# Mutations in an antibody Fv against holo-[acyl-carrier-protein] synthase

The target is holo-[acyl-carrier-protein] synthase from Paenibacillaceae.

Target sequence: MIIGIGLDVVEMERMARLLAGDTGRKFAERVLTAAELVHYAGMQPRRAVEFAAGRFAAKEAVVKAFGCGIGATVGFRDIELLPDPSGRPMCRLGADAWERLGLPEAGHSIHVAITHERKLAAATAIVETVNAG

Starting Fv, numbered sequentially along each chain: VH: EVQLQQSGPELVQPGASVKISCKTSGYTGTLLLTHWVKQSHGKSLEWIGGIVPALDAKSYKQSFKDKATLTVDKSSSTAYMELNSLTSEDSAVYYCATNSFEYWGQGTLVTVSA VL: DILLTQSPAILSVSPGERVSFSCRASQSINDNLHWFQQRINGSPRLLIEYASERASGIPSRFSGSGSGTDFTLTINSVESEDIADYYCQQTLVIAYTFGSGTKLEIK

Computed backbone of the complex, before any changes:
């Protein structure tokens, strides 16, 4: 059963400006998990902007699917999006965030799709209940 | 020009630990990422993990999480990889490399004697 | 992990010949495939980034093509200095992975 759907869109030019200089380091640290930051640091600048924009849009979409915003309940770094073996973004939410949401991790699945084009990054998220094992 | 200078060869006994250094010079960016790569004799390359000290971030291949520990001394621009509980399977050449693998160290041969 | 299958294991060619190296990914990696050269007793050397972009200082006889799952490195006219092992690598998914390599020999 689907319990929530989220969508978010981010302008690439805005993301590029946010990532510029020392302000960009702090922005990246605020938005990306440790594993995402290692990946980000290994990219050419243009690809790093696309990566960060996609992850920002996706994390916003995830919290919208839960019916909240980025904040005390679910922060940016509570959400980790890395590709699964099929190449699709796999979303993992931290244990503390599941607790703050009042939801059991085992009973839920989060699905995310991310797309990019020259001016925009967009992401969708679906949260559904699943059979707990 | 970016250069990575690694510490010299190591001959160690099984069960011991070894710490390999990689000093980076000439890097002008703000987000140095140091990768570590294993190459067993006559075999392909295997990514171990990477560390970005400026972002206080590191990531490991799952199979190396209990084998390798990555650290950095920021004052000397030197990255370290410590390998613990060594076995003959750990005998290899170990490389460090930068961000997009554009610069590589010369390699450090680790030999674990029987 | 994403498996990279390189073929053939060994290429044996004469100087001046055109040679192609194949790398197949177990899933789509878009253009996140890179090529490296490793001469005997040398460190890996980045040749091609993102399937088709030559790295700085790499001779124009090296080129790369492909997207998705099938990738090709080509040396248009092989020189004796090109004797080496060649590896592909993907960087879409952590952990990053390398192919098993193709050895280039000169007849």
């Amino acid at each position: 059963m689907i319990i929530g759907i989220g969508l978010d869109v981010v302008e690439m030019e805005r993301m590029a400006r946010l990532l510029a200089g020392d302000t960009g380091r702090k922005f990246a640290e605020r938005v990306l998990t440790a594993a995402e930051l290692v990946h980000y640091a290994g990219m050419q600048p243009r690809r790093a902007v696309e990566f960060a924009a996609g992850r920002f849009a996706a994390k916003e979409a995830v919290v919208k699917a839960f019916g909240c915003g980025i904040g005390a309940t679910v922060g940016f770094r509570d959400i980790e999006l890395l590709p699964d073996p099929s190449g699709r973004p796999m979303c993992r939410l931290g244990a503390d965030a599941w607790e703050r949401l009042g939801l059991p991790e085992a009973g839920h699945s989060i699905h995310v799709a991310i797309t990019h084009e020259r001016k925009l990054a967009a992401a969708t998220a679906i949260v559904e209940t699943v059979n707990a094992g | 020009e970016v250069q990575l200078q690694q510490s010299g060869p190591e001959l160690v006994q099984p069960g011991a630990s070894v710490k390999i250094s990689c000093k980076t010079s000439g890097y002008t960016g703000t987000l140095l990422l140091t990768h570590w790569v294993k190459q067993s004799h006559g075999k392909s390359l295997e990514w171990i993990g990477g560390i970005v000290p400026a972002l206080d971030a590191k990531s490991y291949k799952q199979s190396f999480k209990d084998k390798a520990t990555l650290t950095v001394d920021k004052s000397s621009s030197t990255a370290y990889m410590e390998l613990n509980s060594l076995t003959s399977e750990d005998s290899a050449v170990y490389y460090c490399a930068t961000n997009s693998f554009e610069y590589w160290g010369q390699g450090t041969l680790v030999t674990v004697s029987a | 992990d994403i498996l990279l299958t390189q073929s053939p294991a060994i290429l044996s060619v004469s100087p001046g010949e055109r040679v192609s190296f194949s790398c197949r990914a177990s899933q789509s990696i878009n253009d996140n495939l890179h090529w490296f050269q490793q001469r005997i007793n040398g460190s890996p050397r980045l040749l091609i980034e993102y399937a088709s972009e030559r790295a700085s200082g790499i001779p124009s006889r090296f080129s790369g093509s492909g997207s998705g799952t099938d990738f090709t490195l080509t040396i248009n006219s092989v020189e004796s200095e090109d004797i080496a092992d060649y590896y592909c690598q993907q960087t879409l998914v952590i952990a990053y992975t390398f192919g098993s390599g193709t050895k280039l020999e000169i007849k």

Every structure and outcome here reflects a computed prediction of the interface, and none comes from an experiment.

## Step 1: VH L33M and VL Q27T

With VH L33M and VL Q27T, the design ranks worse than the starting Fv, which remains the parent. VH M33 covers target V38 and A41 just as leucine does. VL Q27 hydrogen-bonds to the backbone of target P85 and S86, whereas the shorter threonine reaches only S86. Contacts also shift elsewhere: VL E53 gains a salt bridge to target R46, while VL L92 loses its backbone hydrogen bond to target H39. Either mutation could be responsible.

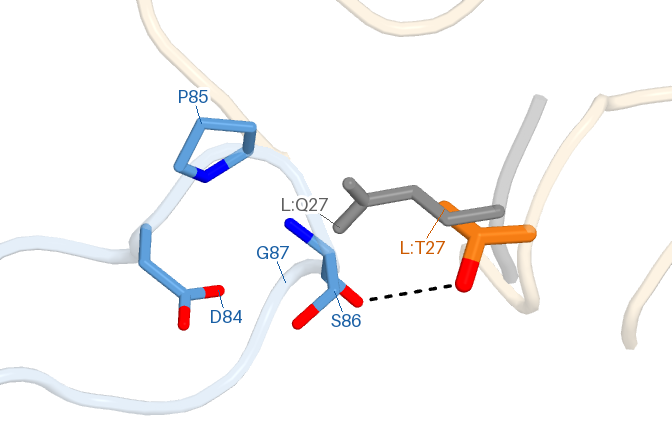
VL Q27T beside target D84, P85, S86 and G87, with the old side chain in gray, the new one in orange and target residues in blue. Dashes in these pictures mark polar contacts in a single prediction; the text goes by what most predictions agree on, which may be fewer bonds.

## Step 2: VL Y50W and VL I94H

The combination of VL Y50W and VL I94H ranks far worse and is dropped. In the parent, VL Y50 lies against target Q44 and R47, and VL I94 against target H39. The variant cannot be placed reliably on the target, so there are no new contacts to compare. A bulkier ring at VL 50 or a polar one at VL 94 may fit poorly.

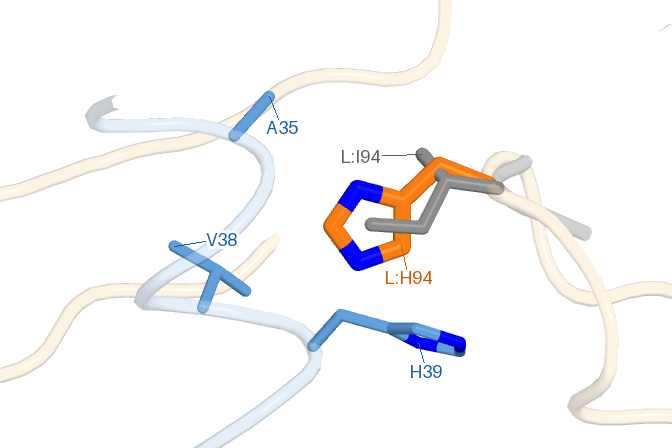
VL I94H overlaid on the parent's pose, near target A35, V38 and H39.

## Step 3: VL D31L and VL Y50Q

The Fv carrying VL D31L and VL Y50Q is predicted to bind more weakly, so the parent stays. Leucine has no charge with which to keep the salt bridge from VL D31 to target R47. Glutamine lacks the flat ring that VL Y50 rests against target Q44 and R47. Neither new residue holds a consistent contact, and losing this patch probably explains the decline.

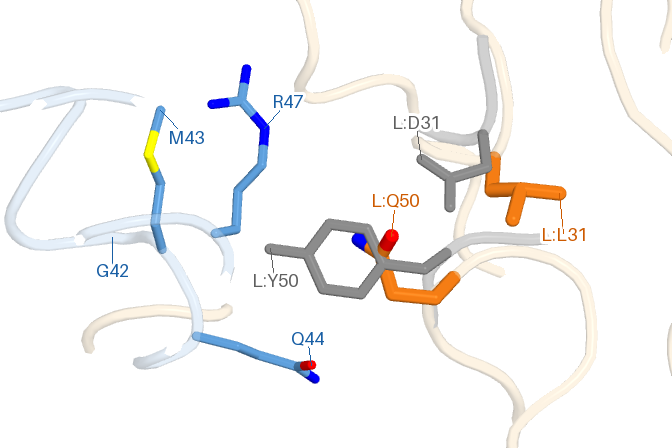
VL Y50Q and VL D31L with target G42, M43, Q44 and R47.

## Step 4: VH L31V and VH A54W

Together, VH L31V and VH A54W rank worse, and neither is kept. VH 31 only grazes the target before and after. VH W54 leans on target R25, replacing the backbone hydrogen bond made by VH A54. Nearby, VH L55 loses target R25 and VH V52 loses target A41, so the large ring may unsettle its own loop. New polar contacts from VL E49 and VL E53 apparently do not compensate.

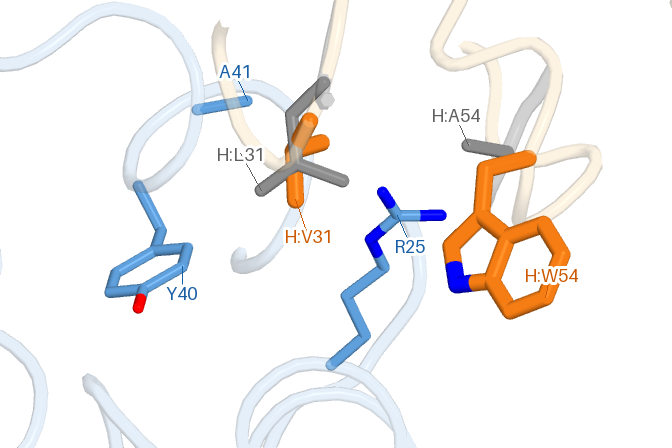
VH A54W and VH L31V with target R25, Y40 and A41.

## Step 5: VL E53Q and VL L92H

With VL E53Q and VL L92H, the Fv is predicted to bind more tightly and becomes the parent. In CDR-L2, VL E53 only brushes target Q44 and R47, but VL Q53 hydrogen-bonds to Q44. An amide can both donate and accept hydrogen bonds, which suits a glutamine partner. VL H92 keeps the backbone bond to target H39, and VL I94 gains contact with target V38. The new bond is a plausible cause, though the mutations are not tested separately.

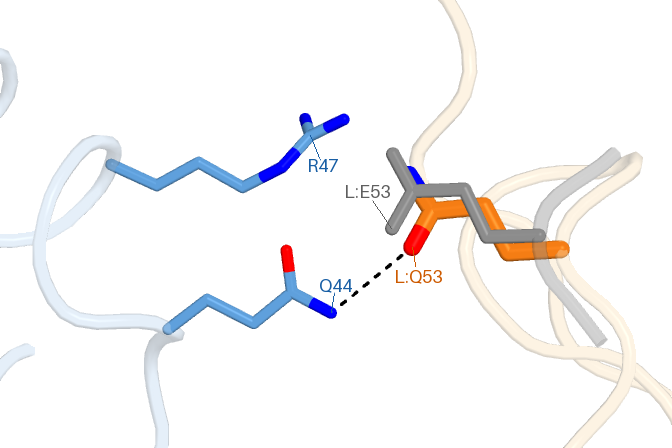
VL E53Q with target Q44 and R47.

## Step 6: VH L55V and VL I94V

VH L55V plus VL I94V ranks about level with the parent and is not carried forward. VH V55 still meets target R25, E29 and L37, so these contacts do not seem to need leucine's length. VL V94 gives up target V38 and only skims H39. Elsewhere, VL H92 loses its bond to target H39 while VL Q27 gains one to the backbone of target P85, changes that may offset each other.

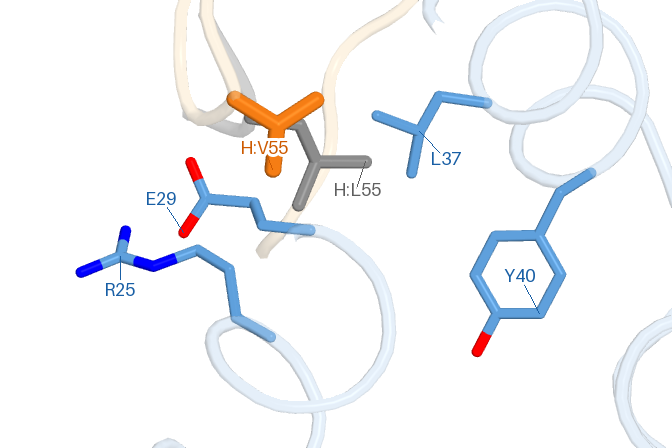
VH L55V among target R25, E29, L37 and Y40.

## Step 7: VH A57I and VL Q53E

Pairing VH A57I with the reversion VL Q53E gives a design that ranks far worse, and the parent stands. VH A57 sits against A34 and L37 on a target helix, while isoleucine keeps only L37. VH V52 and VH S59 also lose contacts on that helix, as though the branched side chain props CDR-H2 away. VL E53 trades the hydrogen bond to target Q44 for salt bridges with R46 and R47, so added charge pairs do not guarantee a better rank.

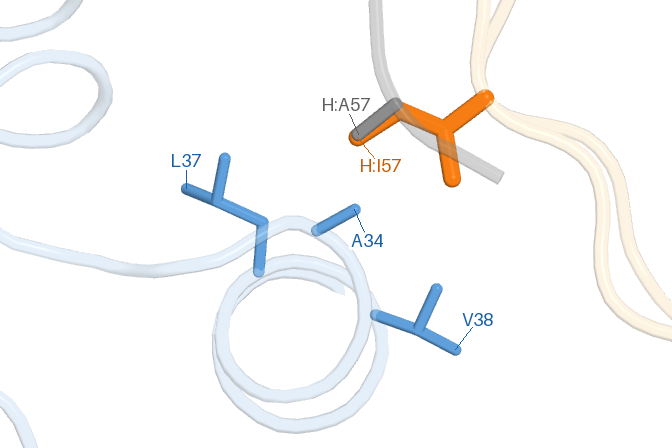
VH A57I facing target A34, L37 and V38.

## Step 8: VH A57F and VH S59Y

The variant with VH A57F and VH S59Y is predicted to bind far more weakly and is set aside. The parent's small side chains fit against the target helix, VH A57 at A34 and L37, and VH S59 at A35 and V38. No dependable binding geometry emerges for the variant. Lack of room for aromatic rings is a reasonable guess.

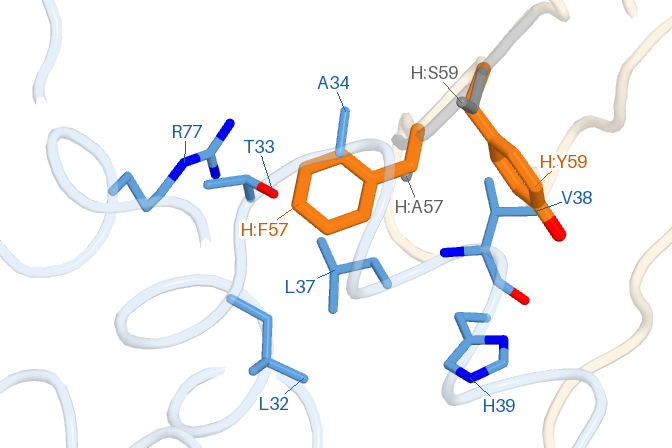
VH A57F and VH S59Y overlaid on the parent's pose, with target residues including A34, L37, V38 and H39.

## Step 9: VH L55T and VL V93T

VH L55T and VL V93T leave the ranking essentially unchanged, and the parent is retained. VH T55 keeps target R25, E29 and L37, and VL T93 keeps target P83. Threonine resembles valine in shape, and both sites appear to tolerate its hydroxyl. VH L31 gains contact with target Y40 and A41 as VH V52 lets go of A41.

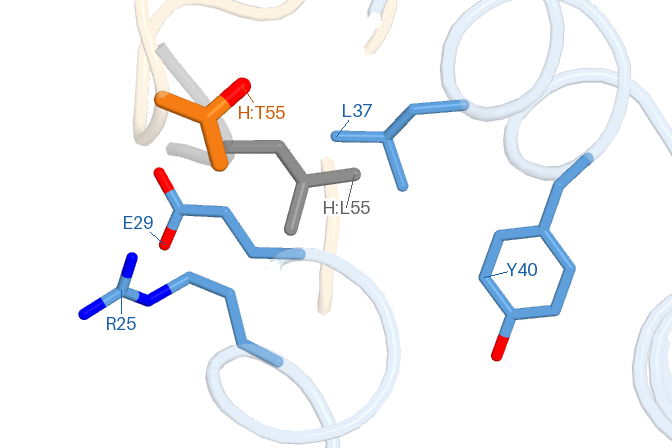
VH L55T among target R25, E29, L37 and Y40.

## Step 10: VH G50F and VH K58F

With VH G50F and VH K58F, the design ranks far worse and is discarded. Both original residues are marginal to the interface, VH G50 near target V38 and VH K58 near target A34 and V38. The variant's placement is too uncertain to interpret. A ring in place of glycine could crowd the interface or distort the Fv itself.

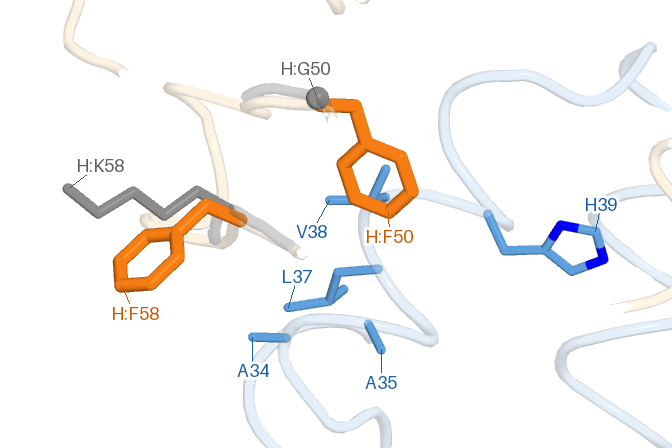
VH G50F and VH K58F overlaid on the parent's pose, near target A34, A35, L37, V38 and H39.

## Step 11: VH T34I and VL Q27L

The pair VH T34I and VL Q27L ranks better, and both enter the parent. VH 34 has no consistent target contact in either form. VL Q27 by now only skirts the target loop around P85, and leucine likewise just brushes P85 and S86. Hydrogen bonds appear from the VH T30 backbone to target R25 and from VL E49 to target Q44, while VH V52, VL H92 and VL I94 lose contacts. The direct contacts do not explain the gain, which may be indirect.

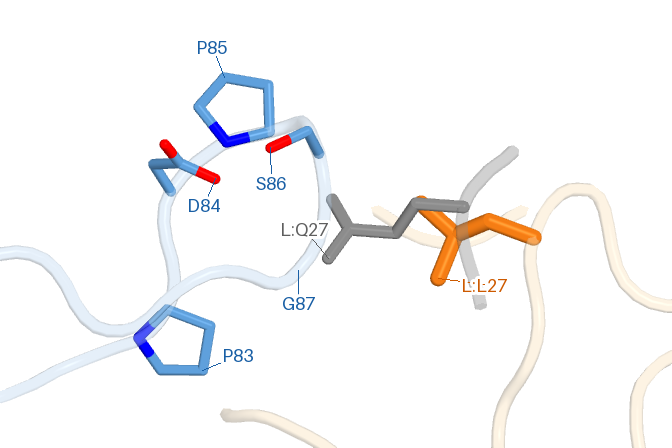
VL Q27L beside target P83 through G87.

## Step 12: VH L31W and VH V52W

Introducing VH L31W and VH V52W yields an Fv predicted to bind far more weakly, so neither is adopted. In the parent, VH L31 rests against target R25 and VH V52 against target V38. The prediction does not settle on a credible complex for the variant. The tryptophans may be too large for the space along these helices.

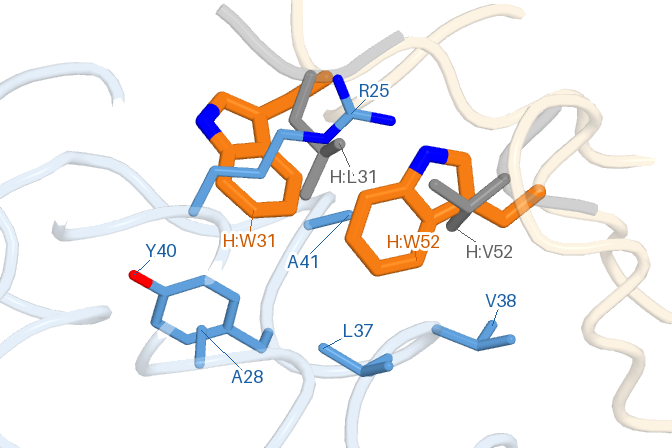
VH L31W and VH V52W with target R25, A28, L37, V38, Y40 and A41.

## Step 13: VH L31P and VL D31N

VH L31P with VL D31N ranks far worse, leaving the parent in place. VH P31 hardly reaches target R25, and the neighboring VH T30 loses its backbone bond to that arginine, perhaps because proline constrains CDR-H1. VL N31 still hydrogen-bonds to target R47 but cannot form a salt bridge. The bond from VL E49 to target Q44 also disappears. The cost could come from either chain.

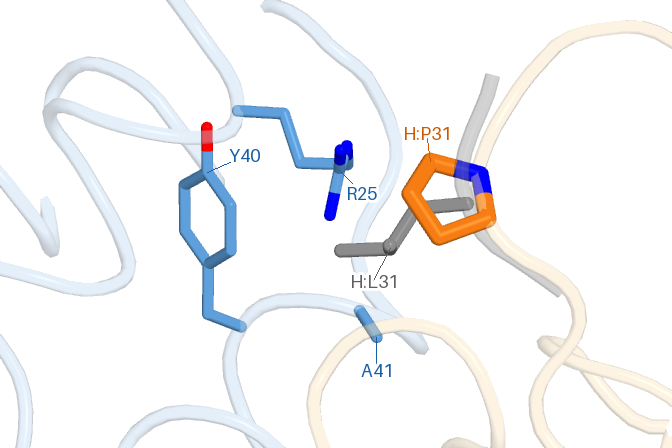
VH L31P near target R25, Y40 and A41.

## Step 14: VH L55A and VL I94L

The design with VH L55A and VL I94L is predicted to bind more tightly and takes over as parent. VH A55 keeps target E29 but gives up R25 and L37. Meanwhile, VH L31 gains target L37 and Y40, and VH V52 gains L37, suggesting that the smaller residue lets its neighbors settle onto the helix. At VL 94, contact moves from target H39 to A35, a nonpolar match for leucine. Either mutation may drive the gain, which comes despite lost hydrogen bonds from VH T30 and VL E49.

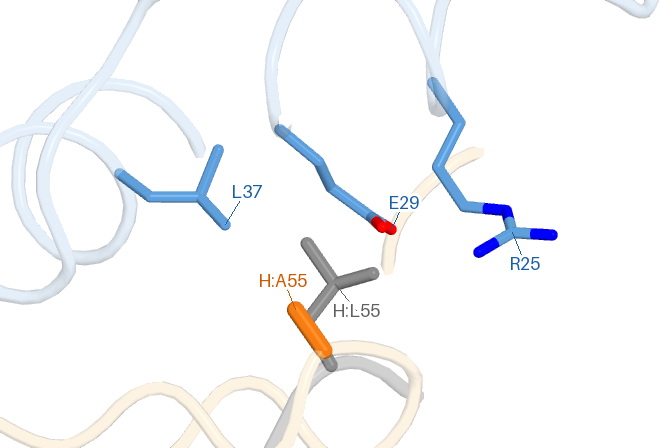
VH L55A with target R25, E29 and L37.

## Step 15: VH N99Y and VL Y50M

Combining VH N99Y and VL Y50M makes the design rank far worse, and both are dropped. VH N99, in CDR-H3, hydrogen-bonds to the backbone of target A41, whereas tyrosine only grazes A41 and G42. VL M50 stays against target Q44 and R47 but lacks tyrosine's hydrogen bond to the Q44 backbone. VH L31 also loses target L37, Y40 and A41. The missing bonds may help position the Fv at the end of the helix.

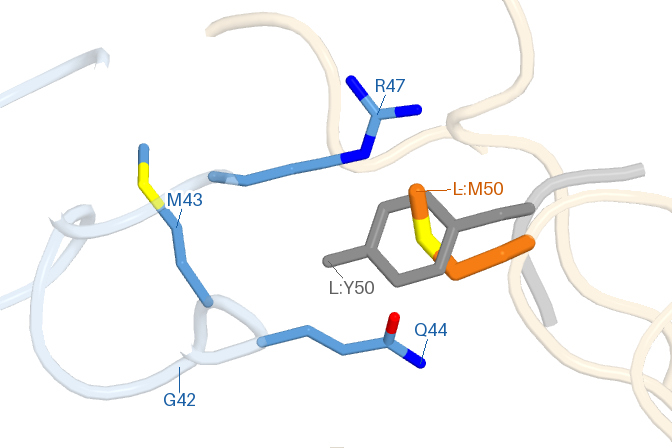
VL Y50M with target G42, M43, Q44 and R47.

## The final design and what the predictions favor

The best design is the one from step 14, carrying VH T34I, VH L55A, VL Q27L, VL E53Q, VL L92H and VL I94L. It ranks far better than the start, and its interface is predicted with confidence.

Final sequence: VH: EVQLQQSGPELVQPGASVKISCKTSGYTGTLLLIHWVKQSHGKSLEWIGGIVPAADAKSYKQSFKDKATLTVDKSSSTAYMELNSLTSEDSAVYYCATNSFEYWGQGTLVTVSA VL: DILLTQSPAILSVSPGERVSFSCRASLSINDNLHWFQQRINGSPRLLIEYASQRASGIPSRFSGSGSGTDFTLTINSVESEDIADYYCQQTHVLAYTFGSGTKLEIK

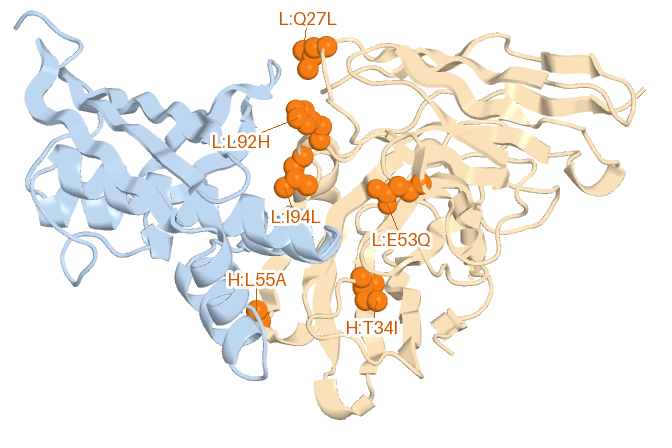
The final complex, with the target in pale blue, the binder in pale orange and side chains that differ from the start as orange spheres.

Along the target helix from A34 to A41, the predictions favor aliphatic side chains at VH L31, VH L33, VH V52 and VL L94, with small residues at VH A57 and VH S59. VH A54 and VH A55 meet target R25 and E29, and VH 55 tolerates several residues smaller than leucine. VL V93 and VL L27 offer nonpolar surfaces to target P83 and P85.

From target H39 to R47, the favored design supplies specific polar partners: VL Y96 for H39, VH N99 for the A41 backbone, VL Y50 and VL Q53 for Q44, and the negatively charged VL D31 for R47.

Because the mutations come in pairs, preferences at single positions remain inferences. Even so, the predictions argue against adding aromatic bulk in CDR-H1 or CDR-H2, enlarging VH A57, removing the charge of VL D31, or replacing VL Y50 or VH N99.